# Mutating an antibody Fv against a Flavobacteriaceae transcriptional repressor

The starting design was an antibody Fv set against a mostly helical face of its target, the C-terminal region of a Flavobacteriaceae transcriptional repressor.

Target: MVYPLYNDGNVYTILENTFLNSLKSFSLYEKKHGCPTNNLINEIGDHEKVYQRALKNIIEEWKTALIDLLERGKAENSIKKDISSTAVAVYLISSFEGIRGIRKLYDDDIVINDYLNGLSIYLKQLKH

Starting design: VH: DVKLQESGGGSVKLGGSLKLSCVVSGFSIEYLAMSWVRQTPEKRLELVAVIYYDESDKYYPDNVKGRFTISRDNAENTLYLQMSSLKSEDTALYYCARLPGAFRPDAYWGQGTSVTVSS VL: DIQLTQSPASLAVSLGQRATISCRASQSVILEGYKGLHWYQHKPGQPPKLLIKYIDELVSGVPARFSGSGSGTDFTLNIHPVEEEDTATYYCQHSLAYPFTFGGGTKLEIK

Predicted starting complex, target first:
Amino acid sequence: MVYPLYNDGNVYTILENTFLNSLKSFSLYEKKHGCPTNNLINEIGDHEKVYQRALKNIIEEWKTALIDLLERGKAENSIKKDISSTAVAVYLISSFEGIRGIRKLYDDDIVINDYLNGLSIYLKQLKH
Amino acid sequence: DVKLQESGGGSVKLGGSLKLSCVVSGFSIEYLAMSWVRQTPEKRLELVAVIYYDESDKYYPDNVKGRFTISRDNAENTLYLQMSSLKSEDTALYYCARLPGAFRPDAYWGQGTSVTVSS
Amino acid sequence: DIQLTQSPASLAVSLGQRATISCRASQSVILEGYKGLHWYQHKPGQPPKLLIKYIDELVSGVPARFSGSGSGTDFTLNIHPVEEEDTATYYCQHSLAYPFTFGGGTKLEIK
């Protein structure tokens, strides 16, 4: 998953668009083919040590990229300075992976739209 | 303008120690994974160490694990590689680098610092 | 660990022709839509220069005569038309899982 987290634009717009576009673009595909990241995390064994390290690498790269974006937001006075960028990054990643798993239980997009509304409320709470 | 400047290379005897430094300007290393990559005399490129934004999270390939230690000083925006128990196969040009990853498309490399291990 | 095997080790190409460089991974370097394969140009006295990221994305400022392609374990760098300044060693590199590894390199010469 490669997103332009280092754009010069508004941090809220970058965050919201990154998650929103990812969920919308995978909507039909994931319903038909499942969520490979979620499945692989749950099924890691000894013979898959390379893919366990790959998943850790992808998650760590995502976490640190989000931290960097949030710290840029603090420096630009668009994000509250007294929040933990690490905690927010982990929360955002966990919520995204969580909804990708939960959506498998439903045939429509209602739960995804509810998630996106909740994400919007959460991101607004970070605003300076 | 981005610049990575390595220093500390030189000639050292087998079993010796050397500490490399890399001063970074143009971006902060505090929240980034940073790497040391070496080019051997056979012209192969090998990753030798990675440090994540948290100094406690580091990676070394088996051939240098226990002998090399990567560290950084975020206040000085400087990356380090402590090398000990040096072997002839450690002779190489050592680069400080930010390699492309899943969410970081850019790559930045220094000019490299030469390490020669002689008997 | 994932090994990258480049071929050929060296290549001599006439000016204006096509150079094709192959990179084969011992395991897939694509996971969850992440395309963990990149190409570098390395000239003596200079650091490696990133040409192509994520299999096929041309880095800004790199001439359009460079292109990348491939899937799973088999990847290709193409240079067409080849110019005199393309004399260099080319490396593939994966970024799927540590350790990141590099191909053995392909030296390109203009004959």

HC and LC denote the binder's heavy and light chains, each numbered sequentially. In CDR-H3, HC Phe103 lay against target Tyr3, Leu5, Glu61 and Trp62, while CDR-L3 ran along target Arg53, Ala54 and Asn57. Salt bridges joined HC Asp57, LC Asp1 and LC Glu32 to target Lys56, Arg53 and Arg100, respectively. All structures and outcomes here were computed, not measured in an assay.

## HC Ala102Tyr + HC Phe103Tyr

Predicted binding for this candidate was lower than for the parent sequence, the best design so far. HC Ala102 had rested on target Ile58, next to HC Phe103 in CDR-H3. The variant could not be placed reliably, so crowding by adjacent tyrosines was only a possible explanation.

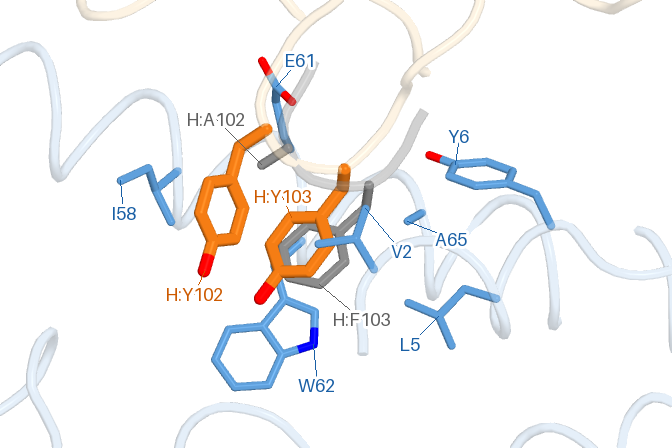
HC Ala102Tyr + HC Phe103Tyr, with old side chains in gray, new ones in orange, and target residues including Ile58, Glu61 and Trp62 in blue. The close-ups each come from a single predicted structure, whose polar contacts are dashed; only those that persist from model to model count as bonds in the text.

## HC Phe103Ser

With HC Phe103Ser, modelled binding stayed put. Serine gave up the ring's contacts with target Tyr3, Leu5 and Trp62, but touched target Val2 and hydrogen-bonded to the Glu61 backbone. HC Ala102 and HC Pro105 also gained packing, which may have compensated. Phenylalanine was retained.

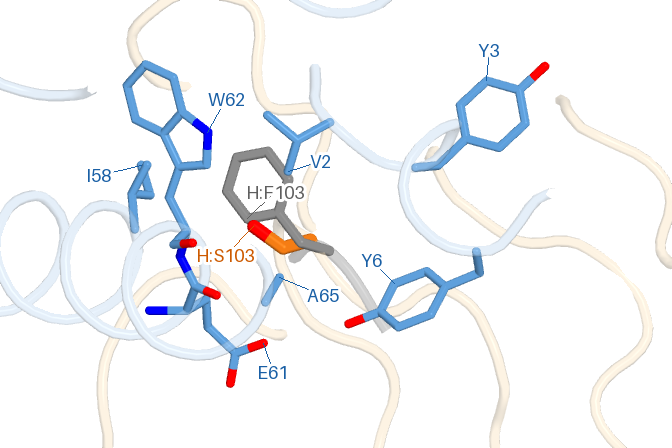
HC Phe103Ser with target Val2, Tyr3, Glu61 and Trp62.

## HC Ala102Pro

The HC Ala102Pro variant was predicted to bind more strongly. Proline kept the contact with target Ile58 and added Glu61, while HC Phe103 reached target Val2. Some packing by HC Tyr53 and LC Leu31 was lost. Proline adds a little nonpolar surface and restricts the backbone, so it may have steadied CDR-H3 against the helix. This became the parent sequence.

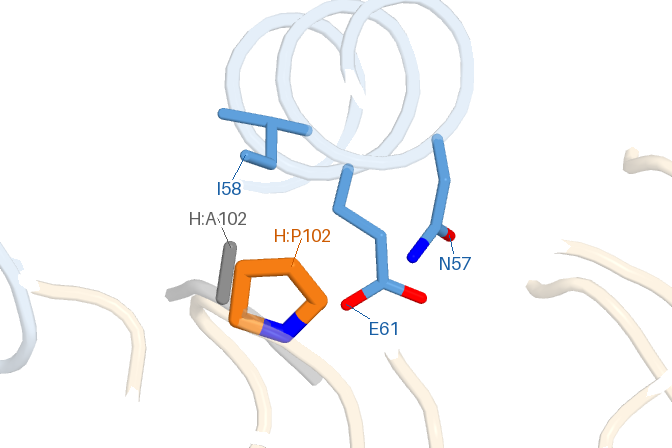
HC Ala102Pro beside target Asn57, Ile58 and Glu61.

## HC Pro102Leu + LC Tyr98Lys

Relative to the parent sequence, this pair lowered computed affinity. Leucine still met target Ile58, but traded packing on Glu61 for a backbone hydrogen bond. The lysine in CDR-L3 gained a salt bridge to target Glu60, while LC Ile2 and LC Ala97 lost contact with target Val50 and Ala54. The added charge pair apparently could not offset the losses, though neither mutation was isolated.

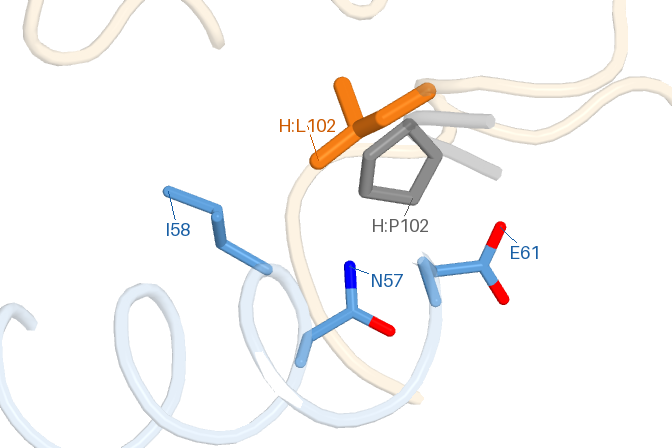
HC Pro102Leu beside target Asn57, Ile58 and Glu61.

## LC Leu31Val + LC Glu32Leu

The expected effect of these CDR-L1 mutations was to leave binding about as it was. LC position 31 moved from target Leu55 and Ile58 to Tyr51. LC Glu32 had hydrogen-bonded to target Thr37 and paired with Arg100; leucine lost those bonds but packed against target Pro36, Thr37 and Leu40. Nonpolar contact may have substituted for polar bonding on this mixed patch. The pair was not kept.

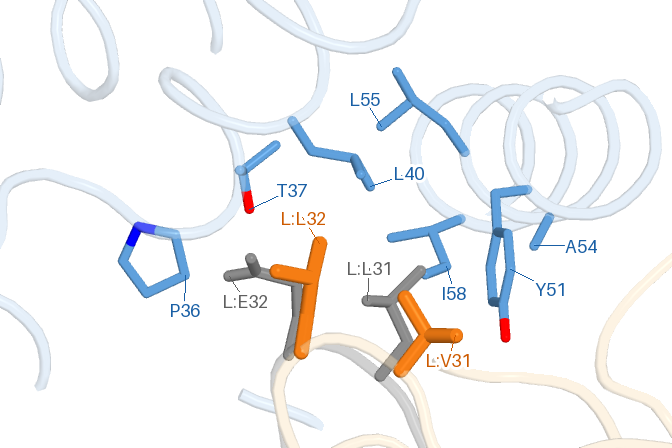
LC Leu31Val + LC Glu32Leu with target Thr37, Leu40, Tyr51 and Leu55.

## HC Pro102Ser + LC Glu32Trp

Against the parent sequence, this candidate came out worse in prediction. Serine hydrogen-bonded to target Glu61 but lacked proline's packing. Tryptophan left target Pro36, Thr37 and Arg100 for Met1, Leu55 and Ile59. Either a looser CDR-H3 or the relocation of the bulky ring could have been responsible.

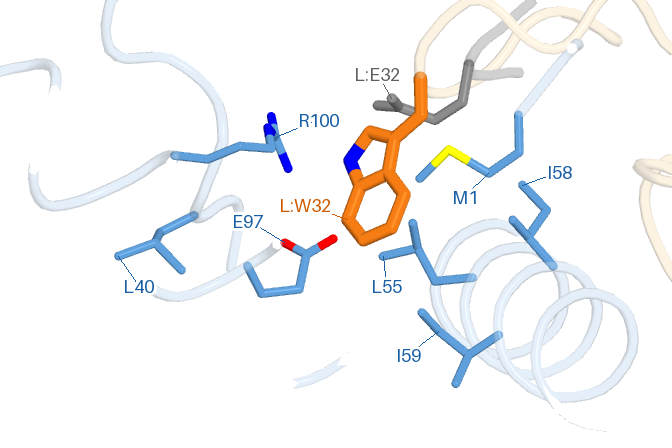
LC Glu32Trp with target Met1, Leu55, Ile59 and Arg100.

## LC Leu96Phe + LC Tyr98Trp

Modelled binding strength for this pair seemed level with the parent sequence. Both CDR-L3 positions kept their backbone hydrogen bonds, to target Asn57 and Arg53 respectively, and phenylalanine added target Val50. HC Arg98 gained a salt bridge to target Glu61 as LC Asp1 lost its own to target Arg53. The larger rings offered no net advantage and were not carried forward.

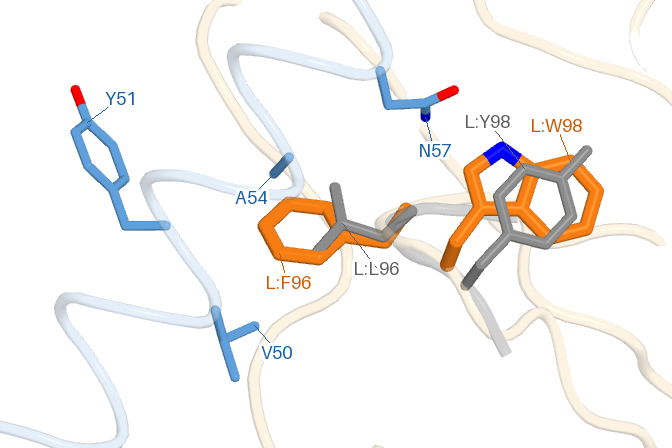
LC Leu96Phe + LC Tyr98Trp with target Val50, Ala54 and Asn57.

## HC Arg104Tyr + LC Tyr98Val

With these two mutations, predicted binding went up. HC Arg104 had hydrogen-bonded to target Tyr6 and Thr64 and formed a salt bridge with Asp68, whereas tyrosine simply leaned on target Tyr6. Valine kept the backbone bond to target Arg53 and added packing there.

Elsewhere, HC Tyr52 engaged target Asn57 and Glu60, and HC Tyr53 regained target Ile67. A better overall fit may have outweighed arginine's lost bonds, but the credit could not be divided. Both mutations entered the parent sequence.

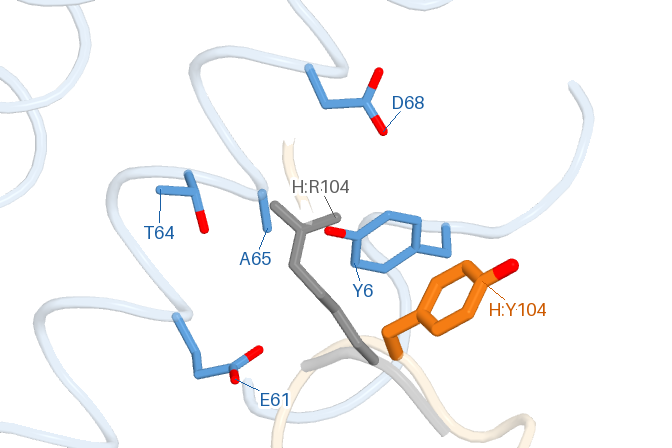
HC Arg104Tyr with target Tyr6, Thr64 and Asp68.

## LC Glu32Gly

The LC Glu32Gly variant was expected to bind less strongly. Glycine only grazed target Pro36, losing the bonds to Thr37 and Arg100 along with most of the packing. Unlike leucine earlier, it had no side chain to offer in exchange, and it may also have loosened the loop.

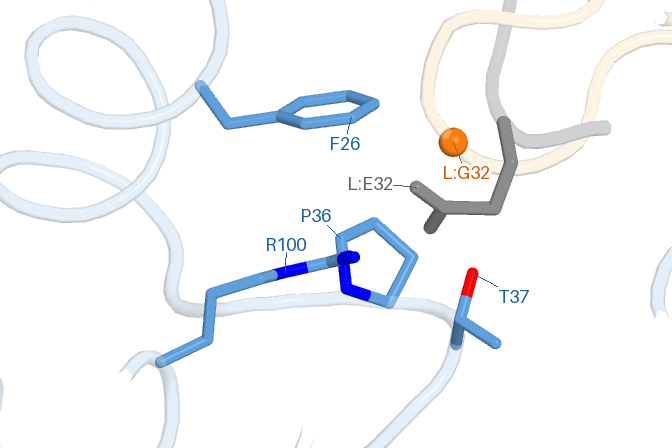
LC Glu32Gly with target Phe26, Pro36, Thr37 and Arg100.

## HC Asp57Glu + LC Glu32Leu

Taking the parent sequence as baseline, this pair left computed affinity about unchanged. The longer acid in CDR-H2 kept both the salt bridge to target Lys56 and the proximity to negatively charged target Glu60. Leucine again replaced polar bonds with packing, now on target Thr37 and Ile58, suggesting that the Arg100 bridge was replaceable. Neither mutation was adopted.

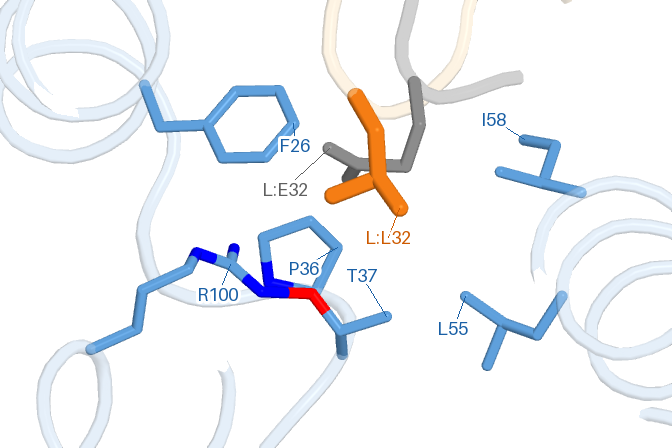
LC Glu32Leu with target Thr37, Ile58 and Arg100.

## HC Phe103Leu + LC Tyr34Ala

What this pair did to predicted binding was weaken it sharply. HC Phe103 had touched target Met1, Leu5, Glu61, Trp62 and Ala65, and LC Tyr34 had covered target Val2 and Ile58. No dependable bound arrangement emerged for the variant. The earlier tolerance of serine at HC 103 cast suspicion on losing LC Tyr34, although that comparison involved a different side chain and parent sequence.

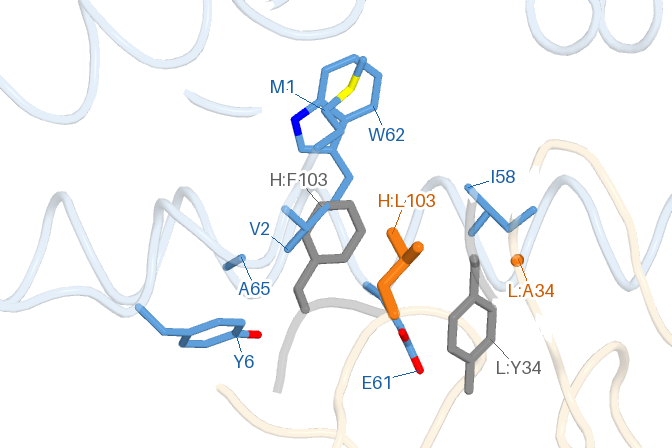
HC Phe103Leu + LC Tyr34Ala with target Val2, Ile58, Glu61 and Trp62.

## HC Pro102Leu + LC Tyr34Ile

Compared with the parent sequence, this candidate was computed to be far worse. Leucine retained contact with target Ile58 and Glu61, while isoleucine kept target Ile58 but lost Val2. HC Tyr31 and HC Tyr52 also lost hydrogen bonds, though other contacts appeared. These modest shifts did not readily explain so large a drop.

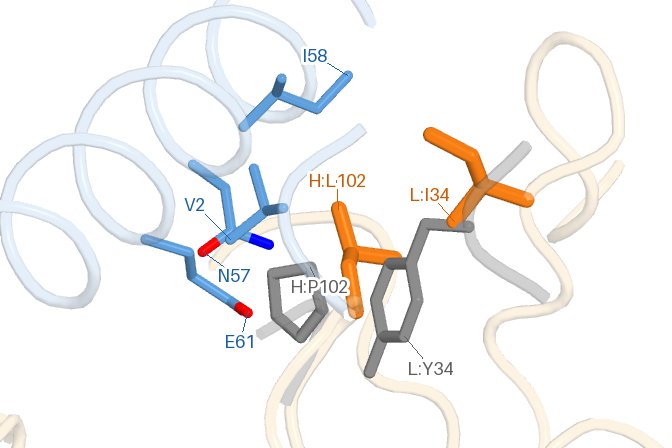
HC Pro102Leu + LC Tyr34Ile with target Val2, Ile58 and Glu61.

## LC Leu96Glu

Predicted binding strength for LC Leu96Glu fell far below that of the parent sequence. Leucine had sat on target Ala54, with a backbone hydrogen bond to Asn57. The variant's position was too uncertain to assign contacts. Since phenylalanine had been tolerated here, the likely problem was forcing a charged group against a nonpolar spot.

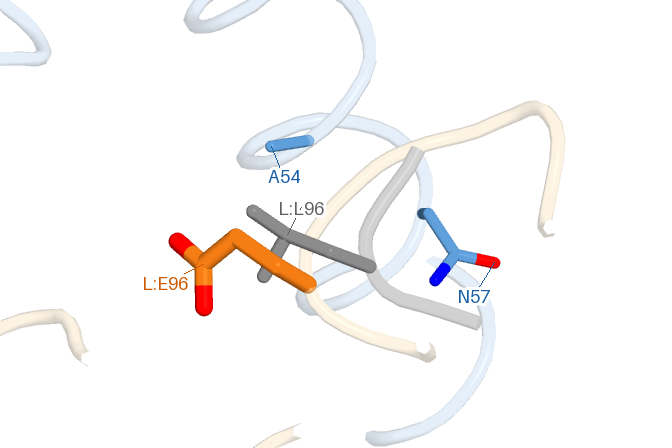
LC Leu96Glu, overlaid on the earlier design's pose, with target Ala54 and Asn57.

## LC Val98Ile

With LC Val98Ile, modelled binding held steady. Isoleucine reproduced valine's packing and backbone bond at target Arg53, so its extra carbon seemed to add little. Some HC contacts disappeared without an evident cost. Valine stayed in the parent sequence.

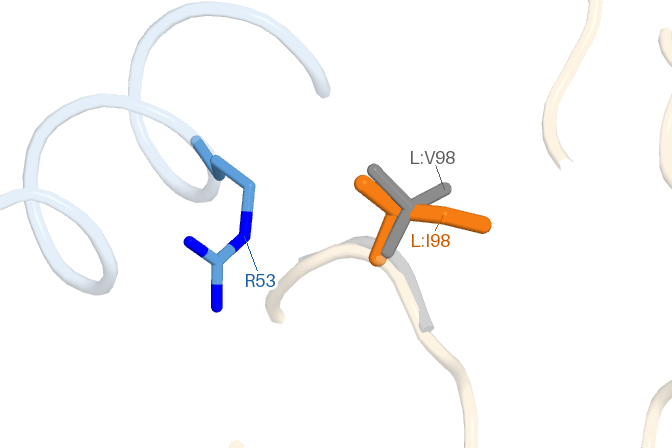
LC Val98Ile beside target Arg53.

## HC Glu30Arg + HC Leu99Phe

This variant was predicted to bind more tightly. Neither position touched the target consistently, before or after. However, HC Phe103 and HC Tyr104 gained backbone hydrogen bonds to target Glu61, while HC Tyr52 let go of target Asn57 and Glu60. The effect was presumably indirect, perhaps through CDR-H3 shape or overall charge. Both mutations were kept.

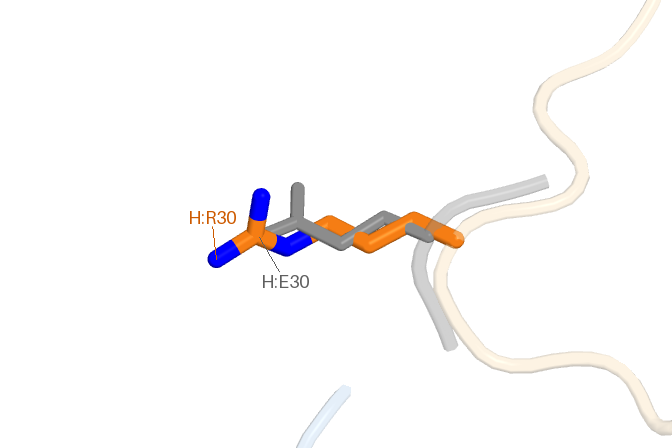
HC Glu30Arg, with no target residue near enough to be drawn.

## The resulting design and what the target wants

The best design combined HC Glu30Arg + HC Leu99Phe + HC Ala102Pro + HC Arg104Tyr + LC Tyr98Val. Its predicted binding was far better than that of the starting design, with moderate confidence in the modelled interface.

Final design: VH: DVKLQESGGGSVKLGGSLKLSCVVSGFSIRYLAMSWVRQTPEKRLELVAVIYYDESDKYYPDNVKGRFTISRDNAENTLYLQMSSLKSEDTALYYCARFPGPFYPDAYWGQGTSVTVSS VL: DIQLTQSPASLAVSLGQRATISCRASQSVILEGYKGLHWYQHKPGQPPKLLIKYIDELVSGVPARFSGSGSGTDFTLNIHPVEEEDTATYYCQHSLAVPFTFGGGTKLEIK

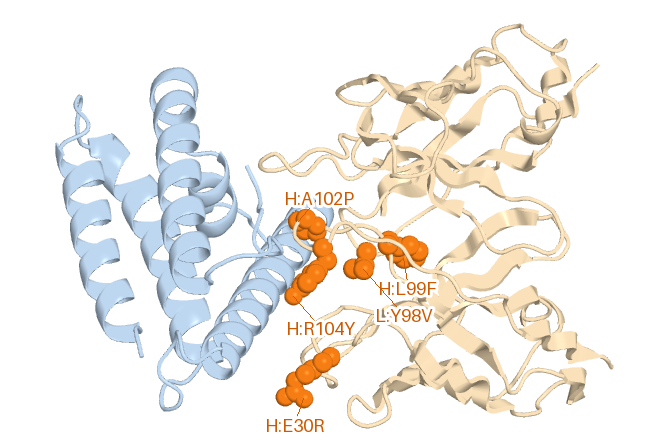
The whole final complex, with the target in pale blue, the binder in pale orange, and side chains that differ from the start as orange spheres.

The predictions favored a binder that followed the target helix from Arg53 to Asp68 with close packing and backbone hydrogen bonds. In CDR-H3, proline at HC 102, against target Ile58 and Glu61, was the only improvement traced to a single mutation. HC Phe103 packed broadly, although serine matched it in the starting design. HC Tyr104 with LC Val98, and HC Arg30 with HC Phe99, were favored as pairs.

On the light chain, the predictions favored a hydrophobic residue at LC 96 over target Ala54, valine or isoleucine at LC 98, and probably tyrosine at LC 34. LC 32 seemed to need a side chain that reached target Thr37, whether glutamate or leucine. The clearest things to avoid were glutamate at LC 96 and glycine at LC 32. Replacing HC Pro102 or shrinking LC Tyr34 was also disfavored, though only paired mutations supported that advice.